Substitutions in a nanobody directed at a HypC-family chaperone

The target was a HypC/HybG/HupF family hydrogenase formation chaperone from Thermoprotei. Its binding site comprised strands and loops that presented hydrophobic side chains alongside charged ones.

Target sequence: MCWGVPARVLEVEGFEAVVDFGGGVRRRVLLLVDAAPGDYVVVHAGSAIGKVKPEEALEILLALKEVAESLSPEAAEALDKAIEELRSSLAGAAPSKAAGGSH

Starting nanobody (VHH) sequence: QVQLVETGGGLVQPGGSLRLSCTASGFTIDDGDSHWVRQAPGKGLEWLSGIFDPGGNIFYADSVKGRFTISRDNAKNTLYLQMNSLQPDDTAVYFCAKLEEDDEDDASFYWGQGTQVTVSS

Structure prediction before any mutation:
Amino acid sequence: MCWGVPARVLEVEGFEAVVDFGGGVRRRVLLLVDAAPGDYVVVHAGSAIGKVKPEEALEILLALKEVAESLSPEAAEALDKAIEELRSSLAGAAPSKAAGGSH
Amino acid sequence: QVQLVETGGGLVQPGGSLRLSCTASGFTIDDGDSHWVRQAPGKGLEWLSGIFDPGGNIFYADSVKGRFTISRDNAKNTLYLQMNSLQPDDTAVYFCAKLEEDDEDDASFYWGQGTQVTVSS
Repeated sequence: MCWGVPARVLEVEGFEAVVDFGGGVRRRVLLLVDAAPGDYVVVHAGSAIGKVKPEEALEILLALKEVAESLSPEAAEALDKAIEELRSSLAGAAPSKAAGGSH
Repeated sequence: QVQLVETGGGLVQPGGSLRLSCTASGFTIDDGDSHWVRQAPGKGLEWLSGIFDPGGNIFYADSVKGRFTISRDNAKNTLYLQMNSLQPDDTAVYFCAKLEEDDEDDASFYWGQGTQVTVSS
């Protein structure tokens, strides 16, 4: 499996994309997979080399956080922002168990 | 003037081998990340392999691991893809792509014209 960091595609122009790593971190990357705005990609060193589902992106970020916490508190904090944003996005896309209802 | 030119494509029988070359002009191949990508008829892009700098670490997509080998020759300013055990599903246009990073802000992206590989059965 290729090592990389998940990001959400914001814009696509030819073979390039602007992606959002979370926490306001945006970068132009070389787009080497078939992706569209709103898709999640795995970025290694500035190239998008894989496409993942949002749930898979979250799993990868959580795994990266465990390694980052052992290496650097600053890296863990940056990942926390990305994880929070992705969890909010996934929660907003699915019905929640509201206080008035439970299943 | 910056340019990537792929060569070495052609018609090959199943089980055959080809070596693709990608020659860089106007910059050096060993500066930044270098990749091979393909596009089969009617399909999207598929990343195959890359050399990632610094460190020169090499990675392969699962679909080609064990059959394809990426390498580069800095003296010839050329990236290679050795393709063995070719099958009809490997039929595609093969592109090299290059990410050249400068210090901290802008990356330069280069893309070759592609070379056709056809594996006929």

All structures and changes in binding were computed, and none was measured. Residues were numbered sequentially along each chain, without an antibody numbering scheme.

In the starting model, binder framework residues Val37, Trp47 and Trp111 surrounded target Leu32, while binder Leu45 lay against target Phe15 and Val33. All three CDR loops added contacts. This design served as the running best until a candidate improved on it.

Carrying Phe52 to Arg in CDR2, the binder was predicted to bind far worse than the running best. The phenyl ring had rested against target His44 and Ile49, whereas the variant could not be placed reliably. A flexible, charged side chain probably suited this partly nonpolar surface poorly.

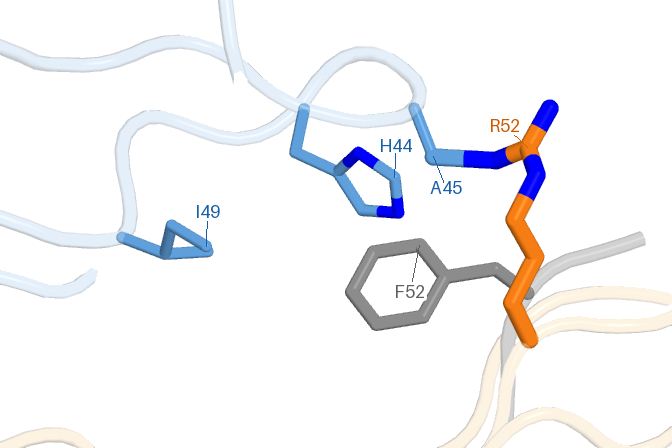
Binder Phe52 to Arg, with the old side chain in gray, the new one in orange, and target His44, Ala45 and Ile49 in blue. These views use one predicted model apiece and draw its polar contacts as dashes; only those that persist from model to model count as bonds in the text.

The computed outcome of Phe52 to Tyr was a greatly destabilized complex, with no dependable binding geometry. Tyrosine only adds a hydroxyl, which suggested that the space near target His44 and Ile49 could not accommodate a longer, polar tip.

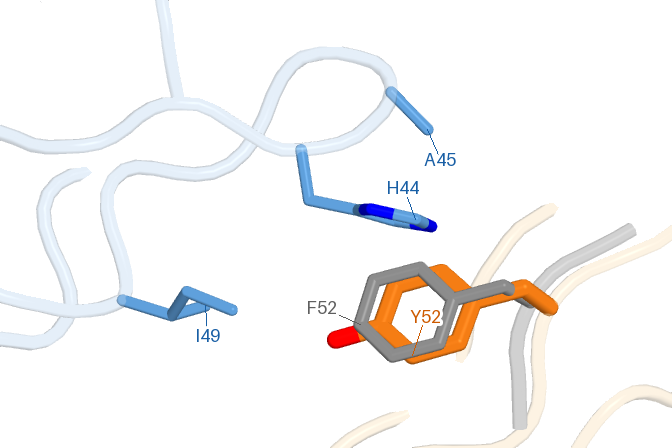
Phe52 to Tyr, overlaid on the earlier pose, with target His44, Ala45 and Ile49.

Relative to the running best, Asp33 to Arg in CDR1 made the nanobody a poorer predicted binder. The aspartate had only grazed target Ala45, and the variant's placement was uncertain. Added bulk or positive charge seemed a likelier cause than the loss of so marginal a contact.

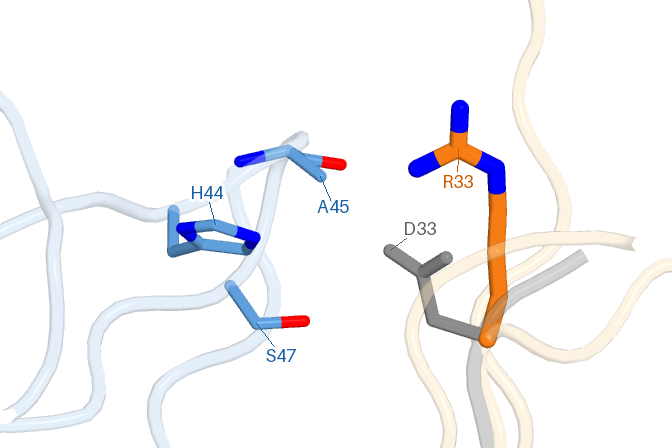
Asp33 to Arg, overlaid on the earlier pose, with target His44, Ala45 and Ser47.

When Phe52 to Asn was introduced, modelled binding became much looser, and no clear arrangement emerged. A small polar amide presumably could not replace the broad ring surface that had covered target His44 and Ile49.

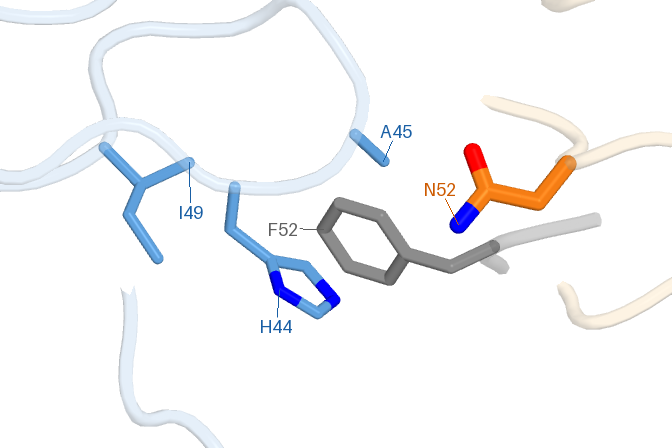
Phe52 to Asn, with target His44, Ala45 and Ile49.

Judged against the running best, the Phe59 to Tyr variant's predicted hold was neither firmer nor looser. This CDR2 ring exchanged packing against target His44 for packing against Trp3, and binder Ala107 gained a backbone hydrogen bond to target Arg28. These changes may have offset one another, and the substitution was not retained.

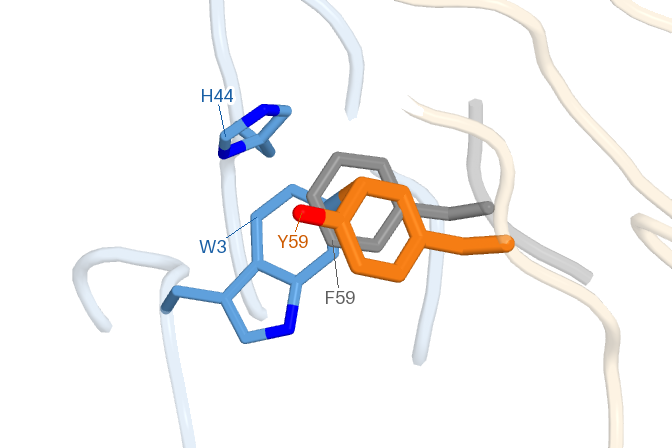
Phe59 to Tyr, with target Trp3 and His44.

With Ala97 to Trp at the base of CDR3, the binder was expected to bind far worse. The alanine methyl had lightly brushed target Leu30 and Leu32. The candidate had no reliable pose, plausibly because the indole was too large for the available space.

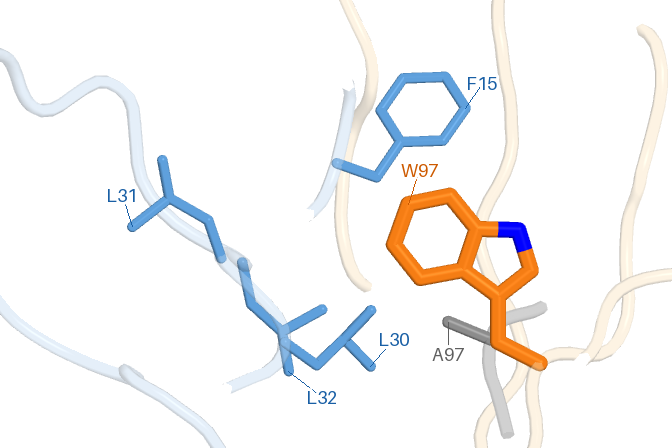
Ala97 to Trp, with target Phe15, Leu30, Leu31 and Leu32.

Ala97 to Gly strongly destabilized the modelled complex and left its geometry unresolved. Alanine's slight contacts with target Leu30 and Leu32 did not explain so large an effect, although glycine may have made the base of the loop too flexible.

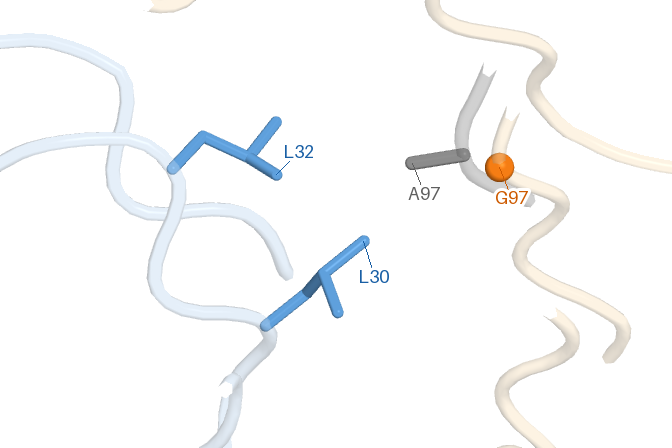
Ala97 to Gly, with target Leu30 and Leu32.

Phe109 to Glu in CDR3 gave a poorer predicted binder than the running best. The ring had lain across target Glu16, Val29 and Leu30, and the new contacts could not be assigned. A carboxylate would probably have sacrificed that packing and repelled Glu16.

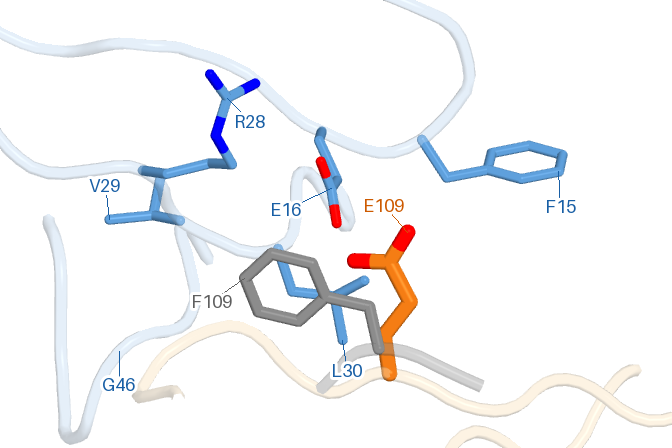
Phe109 to Glu, with target residues including Glu16, Val29 and Leu30.

Introducing His35 to Arg in CDR1 led to much looser computed binding. Histidine had packed against target Leu32 and hydrogen-bonded to Ser47. The variant lacked a trustworthy pose, and arginine was perhaps too long to serve both roles.

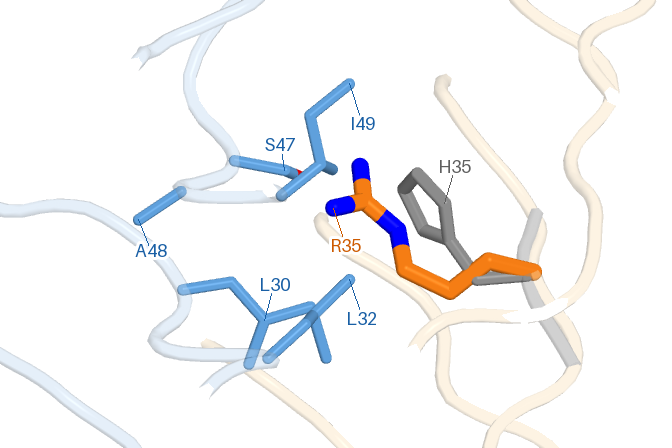
His35 to Arg, overlaid on the earlier pose, with target residues including Leu32 and Ser47.

The His35 to Phe variant's predicted hold was far looser than that of the running best, and its orientation was uncertain. Phenylalanine kept a ring but could not hydrogen-bond to target Ser47, and its greater size may also have mattered.

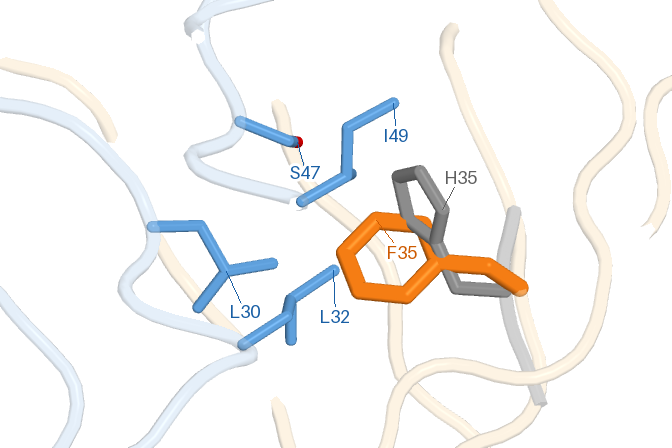
His35 to Phe, overlaid on the earlier pose, with target Leu30, Leu32, Ser47 and Ile49.

Carrying Phe109 to Ile, the binder was modelled as binding far worse, and its position on the target remained in doubt. Although hydrophobic, the branched side chain probably could not reproduce the fit of a flat ring across target Glu16, Val29 and Leu30.

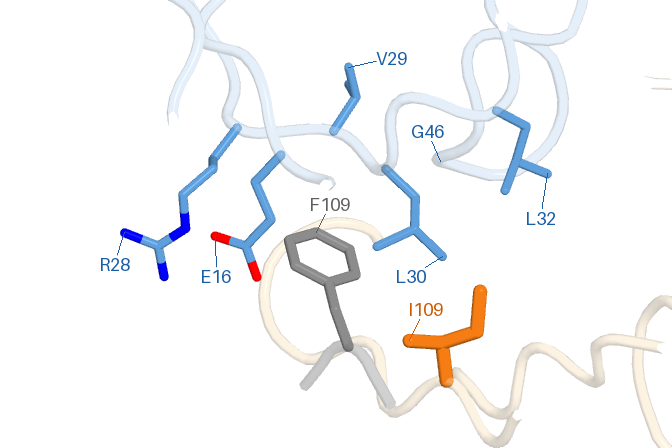
Phe109 to Ile, with target residues including Glu16, Val29 and Leu30.

The predicted outcome of His35 to Leu was a far less stable complex, again without a settled placement. Hydrophobicity beside target Leu32 was apparently insufficient. Together, the three replacements suggested a need for histidine's compact, polar ring.

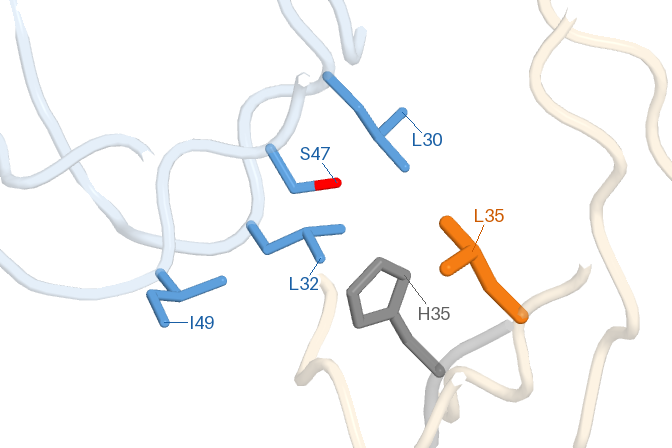
His35 to Leu, with target Leu30, Leu32, Ser47 and Ile49.

Relative to the running best, Ala107 to Leu in CDR3 made the nanobody a better predicted binder. Alanine had made no consistent target contact, whereas Leu107 formed a backbone hydrogen bond to target Arg28. Binder Phe52 also gained packing against target Ala45, as did binder Leu99 against target Leu30. Because a leucine side chain cannot hydrogen-bond, it may have acted by repositioning the loop. This candidate became the running best.

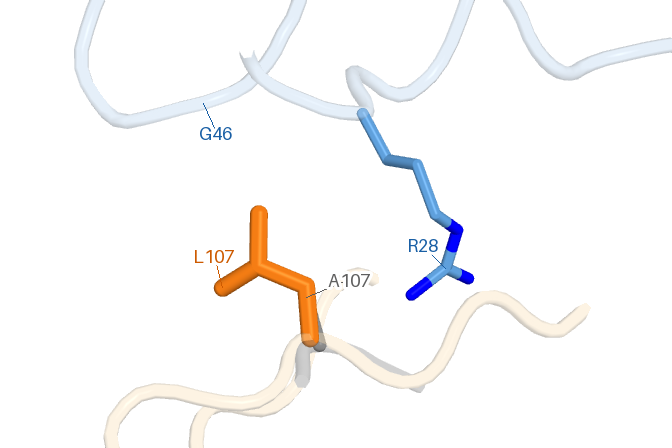
Ala107 to Leu, with target Arg28 and Gly46.

When Leu99 to Gln was introduced in CDR3, computed binding loosened greatly. Glutamine stayed against target Gly46 and added a hydrogen bond to Ser47, but lost Leu30. Packing also disappeared between binder Phe52 and target Ala45, and between binder Phe109 and target Arg28. The new polar bond apparently did not compensate, and Leu99 was kept.

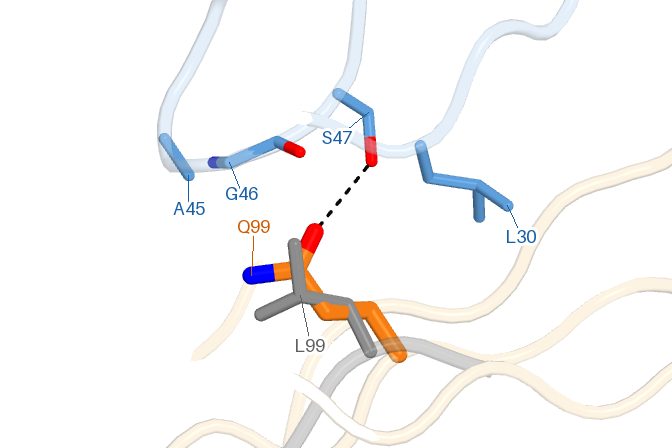
Leu99 to Gln, with target Leu30, Ala45, Gly46 and Ser47.

Judged against the running best, the Ala97 to Phe variant's expected hold was far looser, and the complex could not be modelled with confidence. As with tryptophan, a bulky ring probably crowded target Leu30 and Leu32, which alanine had only just reached.

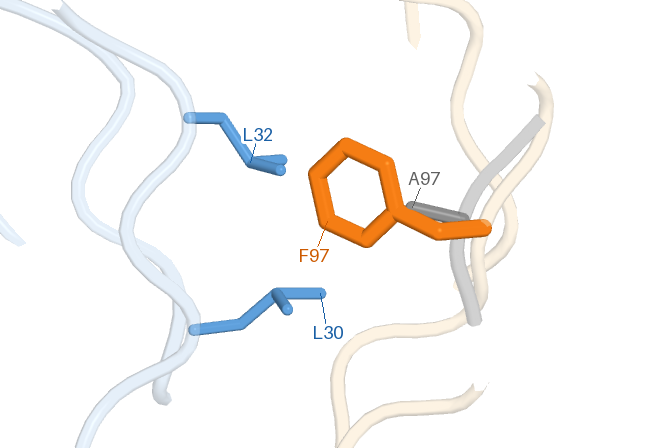
Ala97 to Phe, overlaid on the earlier pose, with target Leu30 and Leu32.

Carrying Phe109 to Trp, the binder was predicted to bind far worse than the running best. Phenylalanine at this stage contacted target Glu16, Arg28, Val29 and Leu30, while tryptophan yielded no dependable arrangement. Aromatic character alone seemed insufficient, and the fused rings may have been too large.

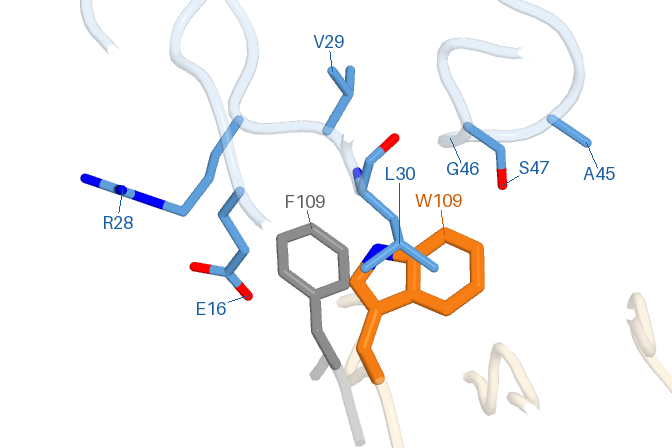
Phe109 to Trp, with target residues including Glu16, Arg28, Val29 and Leu30.

The computed outcome of Asp33 to Ser was a more stable complex. A faint contact with target Ala45 gave way to a faint one with Ser47, which did not explain the gain. Given the arginine result, a small, uncharged residue may have suited this position. Ser33 was carried forward with Leu107.

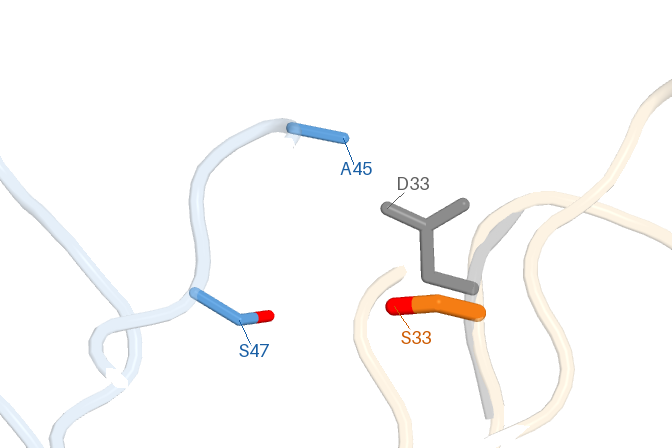
Asp33 to Ser, with target Ala45 and Ser47.

Relative to the running best, Phe109 to His gave a better predicted binder. Histidine kept the packing against target Glu16 and Leu30 and added a hydrogen bond to Glu16, while giving up Arg28 and Val29. Elsewhere, binder Phe59 moved from target Cys2 to Trp3 and His44, and binder Leu107 gained packing against target Glu16. The hydrogen bonds from binder His35 to target Ser47 and from binder Leu107 to target Arg28 were lost, so neither appeared essential. A compact ring able to donate a hydrogen bond plausibly matched this mixed acidic and nonpolar patch, and the substitution was retained.

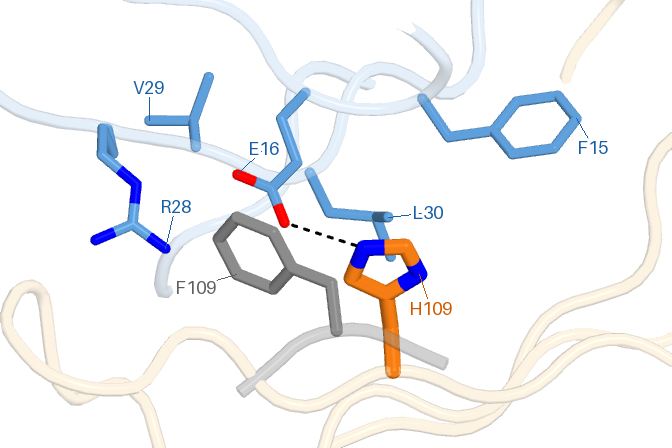
Phe109 to His, with target Phe15, Glu16, Arg28, Val29 and Leu30.

The best design overall combined Asp33 to Ser, Ala107 to Leu and Phe109 to His. It was predicted to bind far better than the start, with a confidently modelled interface.

Final sequence: QVQLVETGGGLVQPGGSLRLSCTASGFTIDDGSSHWVRQAPGKGLEWLSGIFDPGGNIFYADSVKGRFTISRDNAKNTLYLQMNSLQPDDTAVYFCAKLEEDDEDDLSHYWGQGTQVTVSS

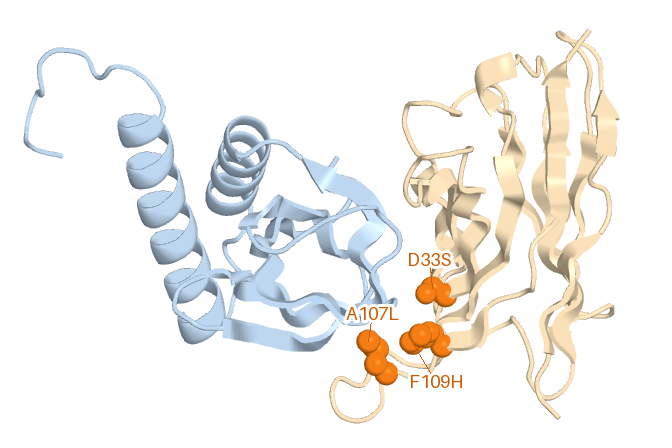
The final complex, with the target in pale blue, the binder in pale orange and the side chains that differ from the start as orange spheres.

The predictions favored a binder whose hydrophobic framework residues Val37, Leu45, Trp47 and Trp111 covered target Phe15, Leu32, Val33 and Ile49, although these positions were not varied. In the binder's loops, they favored histidine at 35 against target Leu32, phenylalanine at 52 against His44, Ala45 and Ile49, and leucine at 99 against Leu30 and Gly46. Around target Glu16, they preferred leucine at 107 and a small hydrogen-bonding ring at 109. Binder Asp102 supplied a salt bridge to target Arg27 in the final model. Position 33 did best with a small neutral residue and 97 with alanine, while 59 accepted phenylalanine or tyrosine. The changes to avoid were added polarity at 52 or 99, charge at 33, replacement of His35, glycine or large rings at 97, and acidic, branched or oversized side chains at 109.